Biochemist: The target is a bacterial plasmid stabilization system protein.

Target sequence: MERVSYHRLARRELNEAAQYYESESPCLGAAFLDEVEHCTQAIANFPEAAPLITETIRRRLLLRFPYALLYTIKSDRVRVLAVMNLKRRPMYWVGRE

Starting binder sequence: QNEAVRNAVRIFMRILYAALGIDPEDEDALRLSSLIQENVTDWDEFQAKVEASFTPEDDEALENAESDEEKFAILSAVFERALA

Predicted starting complex, target first:
């Protein structure tokens, strides 16, 4: 059970996605957040389970939404670097720490 | 009334608490969320003001905070500035 922190831009991405989904249908943003929270907990419990996409960044896919959590494992925590929309061009999150 | 704005604020606060490791069902978390919802009338304005109010020092202090009390103190100050 590692501590988890979100990069500021990952928080922004999460808010943008949740607000979008909620504007599309009542409770859909909440459902999106429920899944993100469950995925974050799974990452905290088993940080090495998701596959590496670089030497240090791992990617865990959401089940019901076209998004992934990109994260790194630090000595004292797991750090979520991006809430990645799978329909956007990749690599916009390169350089985040 | 503007239920869409209050709902947008509720979602925003839920995300903020989750990102900081604060239980969104915590009594103080719910109280702060309600207070902010009562004081926001324009979602775009609120979002811009809050973004401008967070400093790099606030972000670092939040990341290093060791208790929810510390986190709430920092957040309260940020929102006080944003809503002033």
């Amino acid at each position: 059970m590692e501590r988890v922190s979100y990069h500021r831009l990952a928080r922004r991405e999460l808010n943008e996605a949740a607000q979008y989904y909620e504007s599309e249908s009542p409770c859909l943003g909440a459902a999106f957040l429920d899944e993100v929270e469950h995925c974050t907990q799974a990452i905290a419990n088993f940080p090495e389970a998701a596959p590496l996409i670089t030497e240090t960044i791992r990617r865990r896919l959401l089940l019901r939404f076209p998004y992934a959590l990109l994260y790194t494992i630090k000595s004292d925590r797991v750090r979520v670097l991006a809430v990645m929309n799978l329909k956007r061009r990749p690599m916009y999150w390169v350089g985040r720490e | 009334q503007n239920e869409a704005v209050r709902n947008a604020v509720r979602i925003f606060m839920r995300i903020l608490y989750a990102a900081l490791g604060i239980d969104p069902e915590d009594e103080d978390a719910l109280r702060l969320s309600s207070l902010i919802q009562e004081n926001v009338t324009d979602w775009d304005e609120f979002q811009a003001k809050v973004e401008a109010s967070f400093t790099p020092e606030d972000d670092e202090a939040l990341e290093n905070a060791e208790s929810d009390e510390e986190k709430f103190a920092i957040l309260s100050a940020v929102f006080e500035r944003a809503l002033a």

Structural biologist: Every structure and outcome here is a computed prediction rather than a measurement.

Biochemist: On the binder's first helix, Ile11 rests against the target's Gln19 and Glu22. What happens with tryptophan in place of Ile11?

Structural biologist: The variant ranks far worse than the starting design, which remains the current lead. No reliable bound arrangement emerges, probably because the large indole ring needs more room than this site offers.

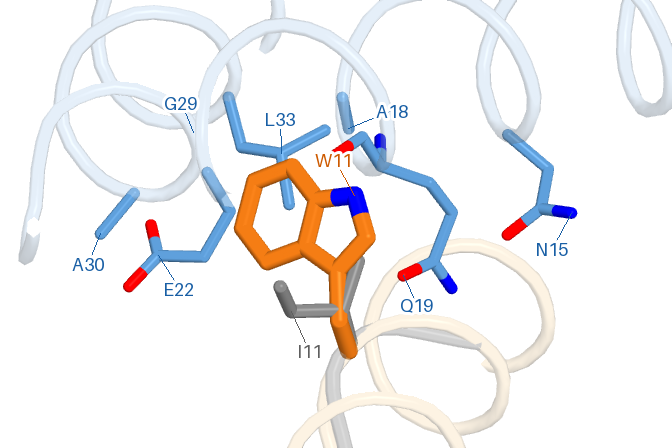
Tryptophan (orange) in place of Ile11 (gray), overlaid on the earlier pose, with target residues including Gln19 and Glu22 in blue. Dashes in these pictures mark polar contacts in a single prediction; some don't hold up in repeat predictions, and the text doesn't count them.

Biochemist: Asn7, on the same helix, hydrogen-bonds to the target's Glu22. What about arginine in place of Asn7?

Structural biologist: That is predicted to be harmless, but brings no gain, so Asn7 stays. Arginine only grazes Glu22, which suggests that the hydrogen bond is dispensable.

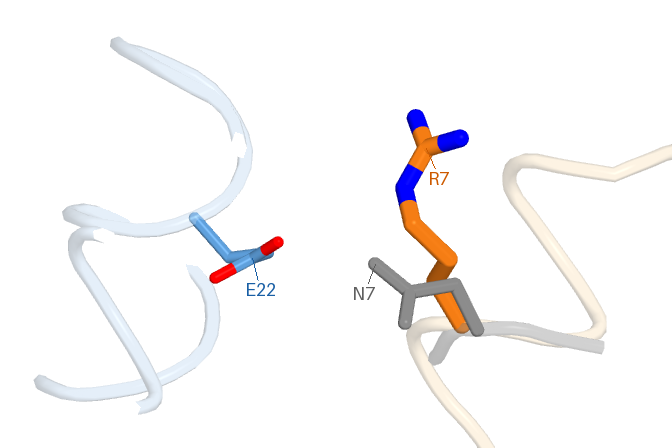
Arginine in place of Asn7, beside the target's Glu22.

Biochemist: Further along that helix, Leu16 lies against the target's Arg11. How does alanine in place of Leu16 fare?

Structural biologist: It is expected to be a much weaker binder, and Leu16 is kept. The variant's position on the target is uncertain, but a lone methyl group probably cannot replace leucine's packing against the long arginine side chain.

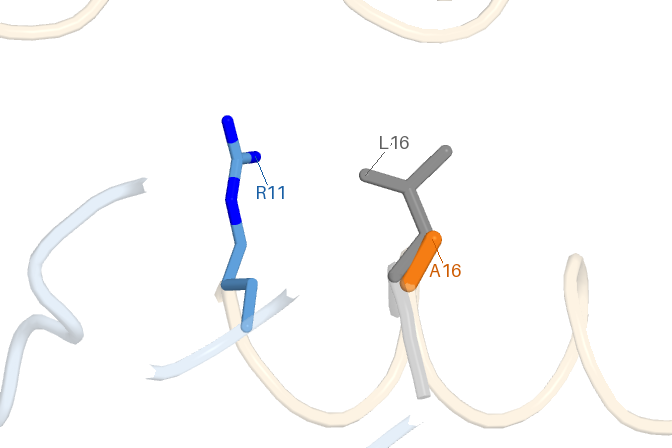
Alanine in place of Leu16, overlaid on the earlier pose near the target's Arg11.

Biochemist: Asn39, on the binder's second helix, makes no consistent contact with the target. What does glycine in place of Asn39 do?

Structural biologist: The ranking hardly moves, and the change is not carried forward. Glycine makes no lasting contact either, so this position seems to contribute little to the interface.

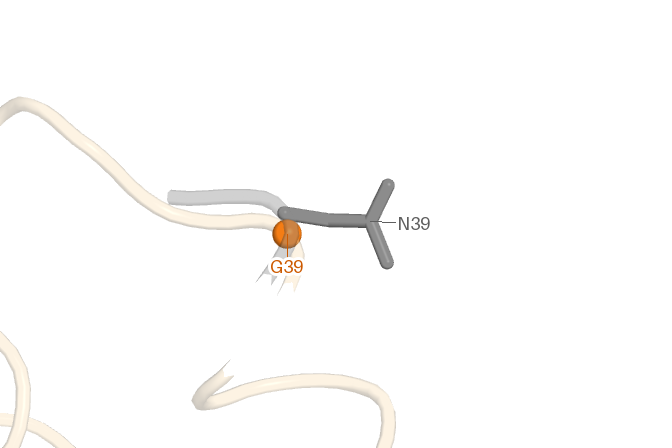
Glycine in place of Asn39, with no target residue near enough to show.

Biochemist: On the binder's third helix, Trp43 leans on the target's Gln19. What comes of tyrosine in place of Trp43?

Structural biologist: The modelled interface improves greatly, making this the current lead. Tyrosine still packs against Gln19 and adds hydrogen bonds to the target's Asn15 and Gln19. A ring tipped with a hydroxyl appears to suit these amides, enough to outweigh a lost salt bridge between the binder's Glu51 and the target's Arg12.

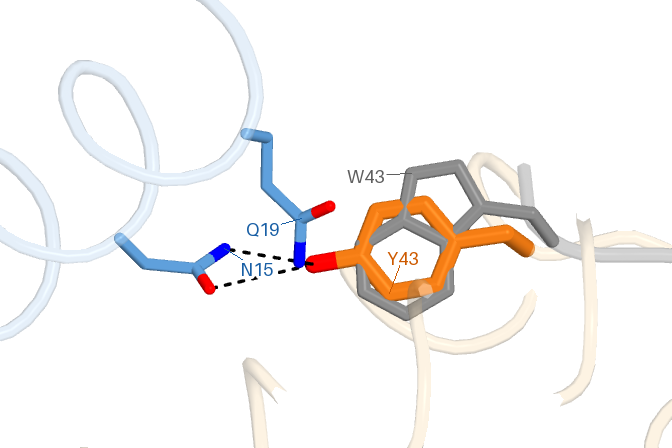
Tyrosine in place of Trp43, with the target's Asn15 and Gln19.

Biochemist: One helical turn away, Gln47 just brushes the target's Arg12 and Asn15. And with glutamate in place of Gln47?

Structural biologist: The change is predicted to boost binding, and joins Tyr43 in the current lead. Glu47 hydrogen-bonds to the target's Asn15, plausibly because a charged carboxylate accepts a hydrogen bond more readily than a neutral amide does.

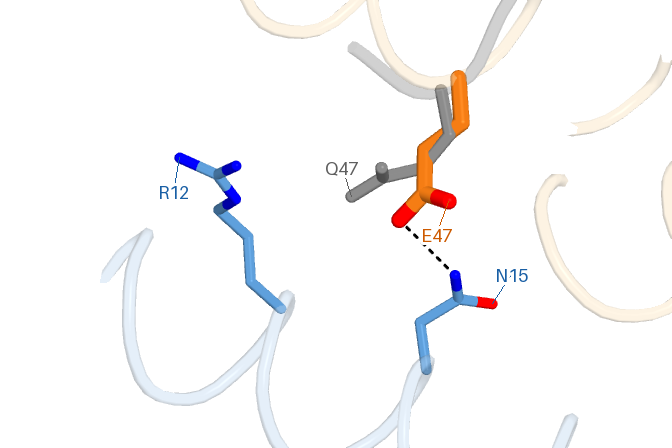
Glutamate in place of Gln47, near the target's Arg12 and Asn15.

Biochemist: Back on the binder's first helix, Ala19 nestles against the target's Tyr6 and Arg11, with a backbone-to-backbone hydrogen bond to Tyr6. What about arginine in place of Ala19?

Structural biologist: It ranks far worse, so alanine stays. The complex cannot be modelled with confidence. Where the backbones come this close, a long side chain probably has nowhere to go, and its positive charge may also repel the target's Arg11.

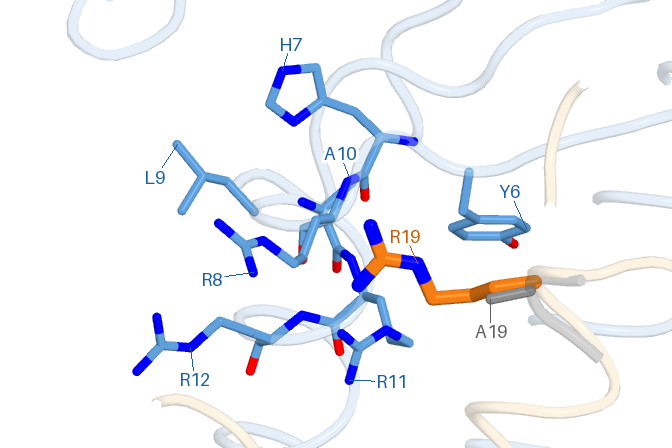
Arginine in place of Ala19, overlaid on the earlier pose beside target residues Tyr6 through Arg12.

Biochemist: The binder's Tyr43 hydrogen-bonds to the target's Asn15 and Gln19. With Glu47 now present, what does tryptophan in place of Tyr43 do?

Structural biologist: The modelled interface deteriorates sharply, and Tyr43 is retained. Tryptophan preserves the packing against Gln19 but loses the hydrogen bonds, supporting the idea that tyrosine's advantage lies in its hydroxyl.

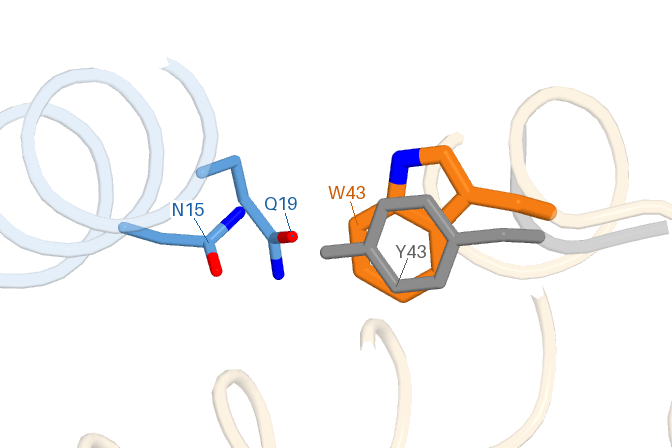
Tryptophan in place of Tyr43, with the target's Asn15 and Gln19.

Biochemist: Ala8, on the binder's first helix, has a backbone hydrogen bond to the target's Gln19. How does glutamine in place of Ala8 compare?

Structural biologist: It ranks about level with the current lead, which keeps Ala8. The hydrogen bond persists, as one might expect of a backbone contact, and glutamine's added packing against Gln19 apparently counts for little.

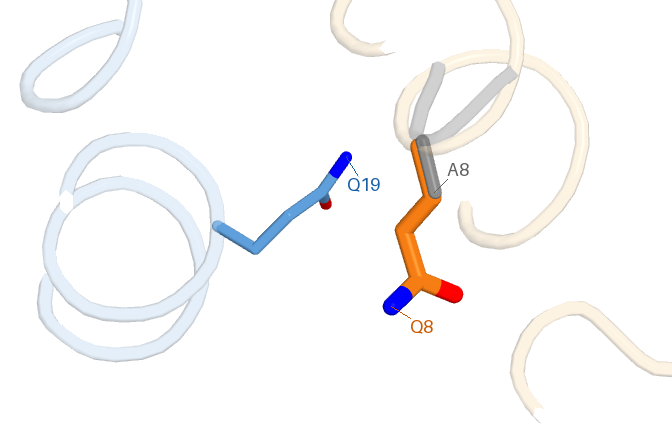
Glutamine in place of Ala8, next to the target's Gln19.

Biochemist: The binder's Asn7 still hydrogen-bonds to the target's Glu22. What happens with tyrosine in place of Asn7?

Structural biologist: This is predicted to be very harmful and is set aside. There is no dependable pose to inspect. Since arginine gives up the same hydrogen bond without cost, the likelier problem is accommodating a broad, rigid ring.

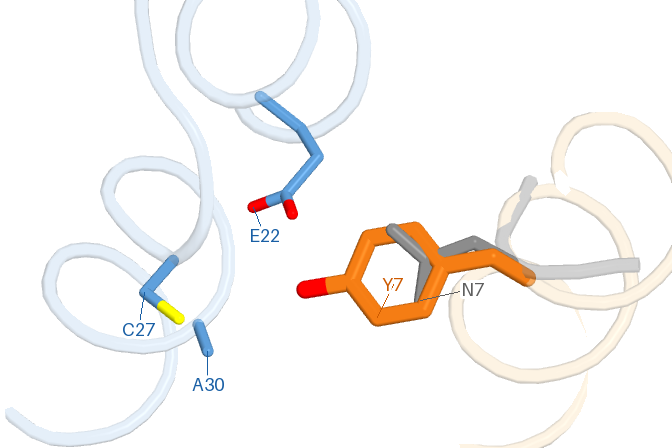
Tyrosine in place of Asn7, overlaid on the earlier pose near the target's Glu22, Cys27 and Ala30.

Biochemist: Ile15, on the binder's first helix, sits against the target's Leu14, Asn15 and Leu33. What about asparagine in place of Ile15?

Structural biologist: That variant is expected to be a far weaker binder, so the current lead stands. Its placement is unreliable, but burying a polar amide beside the target's leucines would probably cost hydrogen bonds to water with little in return.

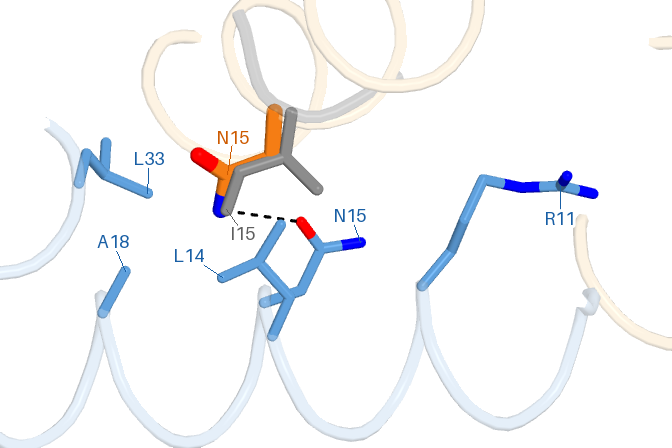
Asparagine in place of Ile15, among target residues including Leu14, Asn15 and Leu33.

Biochemist: And leucine in place of Ile15, facing that same patch?

Structural biologist: Leucine also ranks far worse and is not kept. No convincing complex forms in the prediction. Leucine matches isoleucine in size and hydrophobic character but branches one carbon further from the backbone, so shape appears to matter here.

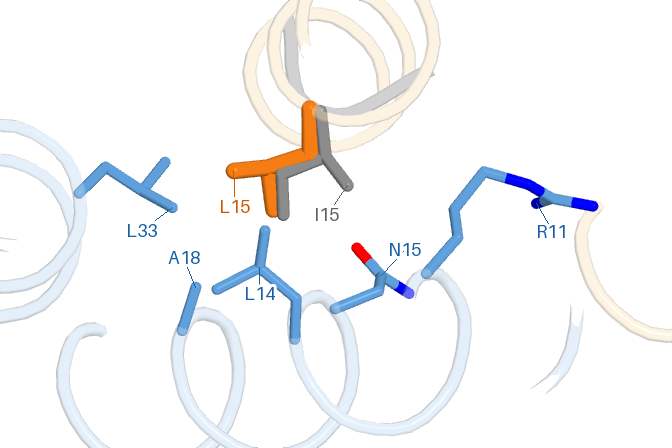
Leucine in place of Ile15, overlaid on the earlier pose by the target's Leu14, Asn15 and Leu33.

Biochemist: On the binder's third helix, Glu47 hydrogen-bonds to the target's Asn15. What does methionine in place of Glu47 do?

Structural biologist: It is predicted to diminish binding greatly, so Glu47 stays. Methionine only skims Asn15. The binder's Leu16 also loses its packing against target Arg11, while the binder's Glu51 loses its salt bridge to Arg11 and its packing against target Arg12. Glutamate's hydrogen bond may help seat this whole region.

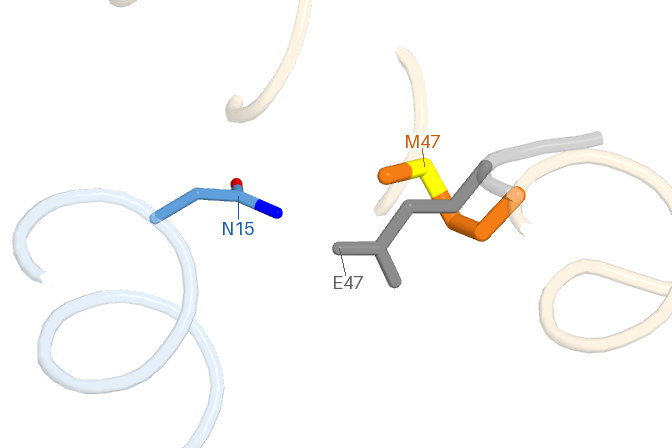
Methionine in place of Glu47, beside the target's Asn15.

Biochemist: Returning to the binder's contact with target Leu14, Asn15 and Leu33, how does tryptophan in place of Ile15 fare?

Structural biologist: It ranks far below the current lead and is dropped. The binder cannot be placed with any certainty, most likely because so large a ring would hold its first helix away from the target.

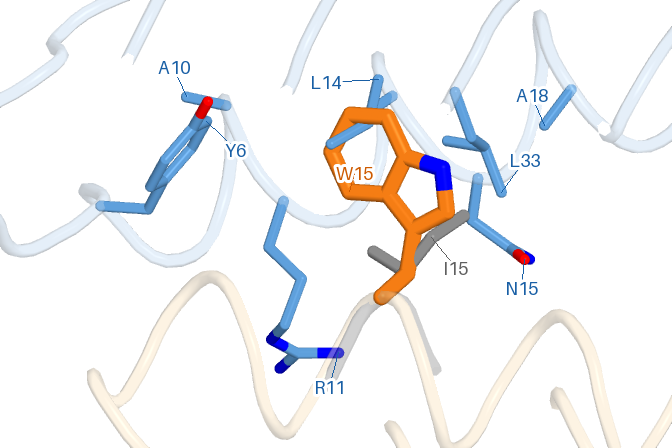
Tryptophan in place of Ile15, overlaid on the earlier pose among target residues including Tyr6, Leu14 and Leu33.

Biochemist: Glu51, on the binder's third helix, forms a salt bridge with the target's Arg11 and lies against its Arg12. What about glycine in place of Glu51?

Structural biologist: The modelled interface deteriorates, and Glu51 is kept. Glycine has no lasting target contact. The binder's Leu16 and Ala19 lose packing against target Arg11 and Tyr6, respectively, although its Asn7 and Ile11 gain packing against target Glu22 and Gly29. Removing the side chain may let the binder shift, and glycine may also loosen the helix.

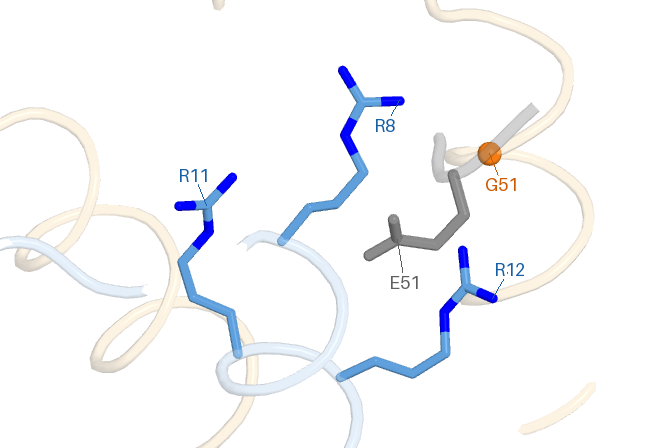
Glycine in place of Glu51, with the target's Arg8, Arg11 and Arg12.

Biochemist: What happens with valine in place of Ile15, again facing the target's Leu14, Asn15 and Leu33?

Structural biologist: Valine is predicted to be helpful and enters the current lead. It keeps those contacts, while the binder's Ile11 gains packing against target Ala18 and Leu33, and its Glu51 gains a backbone hydrogen bond to target Arg8. Valine branches next to the backbone like isoleucine but is one carbon smaller, which may let the helix settle closer. Asparagine, leucine and tryptophan all lack that early branch.

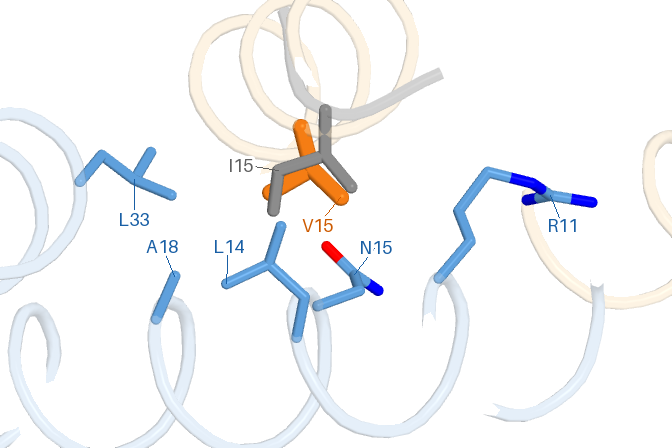
Valine in place of Ile15, among target residues including Leu14, Asn15, Ala18 and Leu33.

Biochemist: Besides that backbone bond, the binder's Glu51 now has salt bridges to target Arg8 and Arg11 and rests against Arg12. What does arginine in place of Glu51 do?

Structural biologist: It is predicted to be harmless, though Glu51 stays. Arginine still packs against Arg12 despite their like charges. Salt bridges appear from binder Arg10 to target Glu22 and from binder Asp59 to target Arg11, and binder Ala18 meets target Glu37. Meanwhile, the binder's Ile11 and Leu16 lose packing against target Leu33 and Arg11, respectively. These shifts may cancel out. Given the glycine result, a long side chain seems to matter more here than its charge.

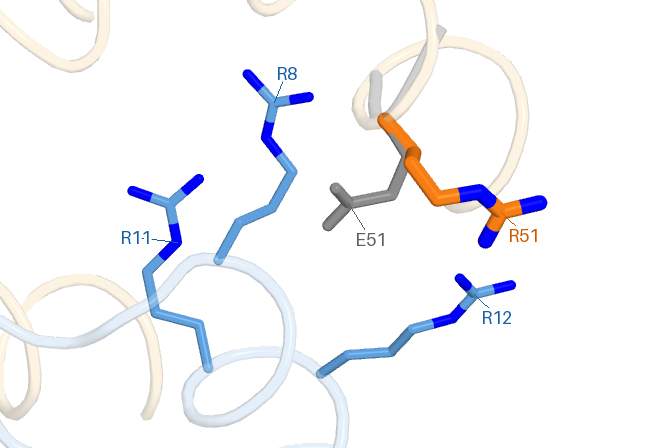
Arginine in place of Glu51, with the target's Arg8, Arg11 and Arg12.

Biochemist: On the binder's fourth helix, Asn64 has only glancing contact with the target's Arg3 and Arg77. And with glutamate in place of Asn64?

Structural biologist: Predicted binding is about the same, so the current lead stands. Glutamate merely brushes Arg3, and the binder's Ile11 loses its packing against target Leu33. An opposite charge nearby seems to offer little when no salt bridge forms.

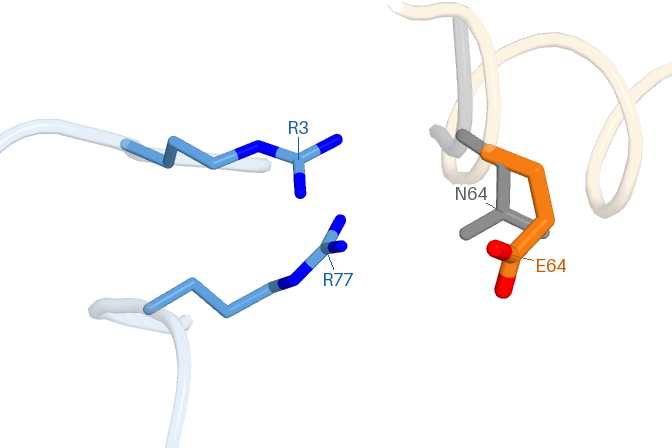
Glutamate in place of Asn64, near the target's Arg3 and Arg77.

Biochemist: Phe12, on the binder's first helix, lightly touches the target's Arg11, Asn15 and Gln19. How does threonine in place of Phe12 compare?

Structural biologist: It ranks much the same and is not adopted. Threonine hydrogen-bonds to Asn15 and Gln19. The binder's Ala18 gains packing against target Glu37, and its Asp59 and Glu66 form salt bridges with target Arg11 and Arg3, respectively. However, binder Ile11 loses its packing against target Leu33, and binder Glu51 its salt bridge to Arg11, so the gains and losses may balance.

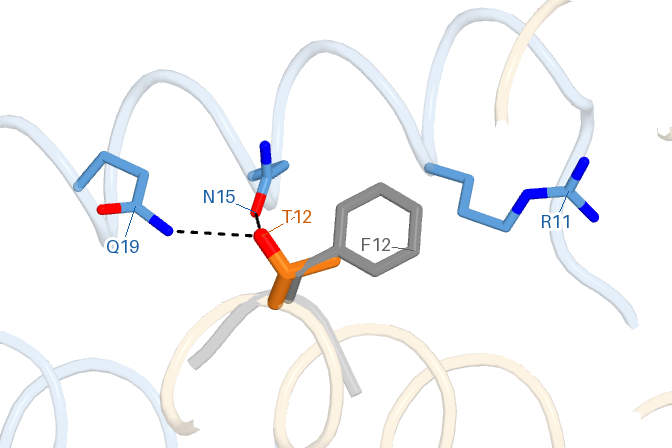
Threonine in place of Phe12, with the target's Arg11, Asn15 and Gln19.

Biochemist: Which design ranks best overall?

Structural biologist: The one with valine in place of Ile15, tyrosine in place of Trp43 and glutamate in place of Gln47. It ranks far better than the start, and its interface is predicted with confidence.

Its sequence is: QNEAVRNAVRIFMRVLYAALGIDPEDEDALRLSSLIQENVTDYDEFEAKVEASFTPEDDEALENAESDEEKFAILSAVFERALA

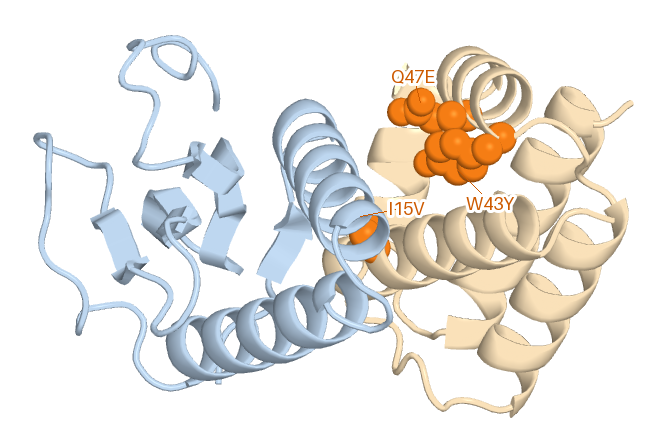
The whole final complex, with the target pale blue, the binder pale orange and the changed side chains Val15, Tyr43 and Glu47 as orange spheres.

Biochemist: So what does this target want from a binder?

Structural biologist: The predictions favor a closely fitted nonpolar face on the binder's first helix. That means Ile11 against target Ala18, Gln19, Glu22 and Leu33, valine at 15 against target Leu14, Asn15 and Leu33, Leu16 against target Arg11, and a small Ala19 beside target Tyr6.

On the third helix, they favor hydrogen-bonding partners for the target's Asn15 and Gln19, above all Tyr43. Glutamate is preferred at 47, although its bond to Asn15 is not among the final design's main contacts. Position 51 seems to need a long side chain, of either charge.

Salt bridges surround this core: binder Arg14 with target Asp34 and Glu37, binder Asp59 with target Arg8, and binder Glu63 with target Arg77 and Arg79. No variant tests those binder positions directly.

The predictions argue against bulky rings at binder positions 7, 11 and 15, leucine or asparagine at 15, alanine at 16, arginine at 19 and glycine at 51, and against giving up the hydrogen-bonding groups at 43 and 47.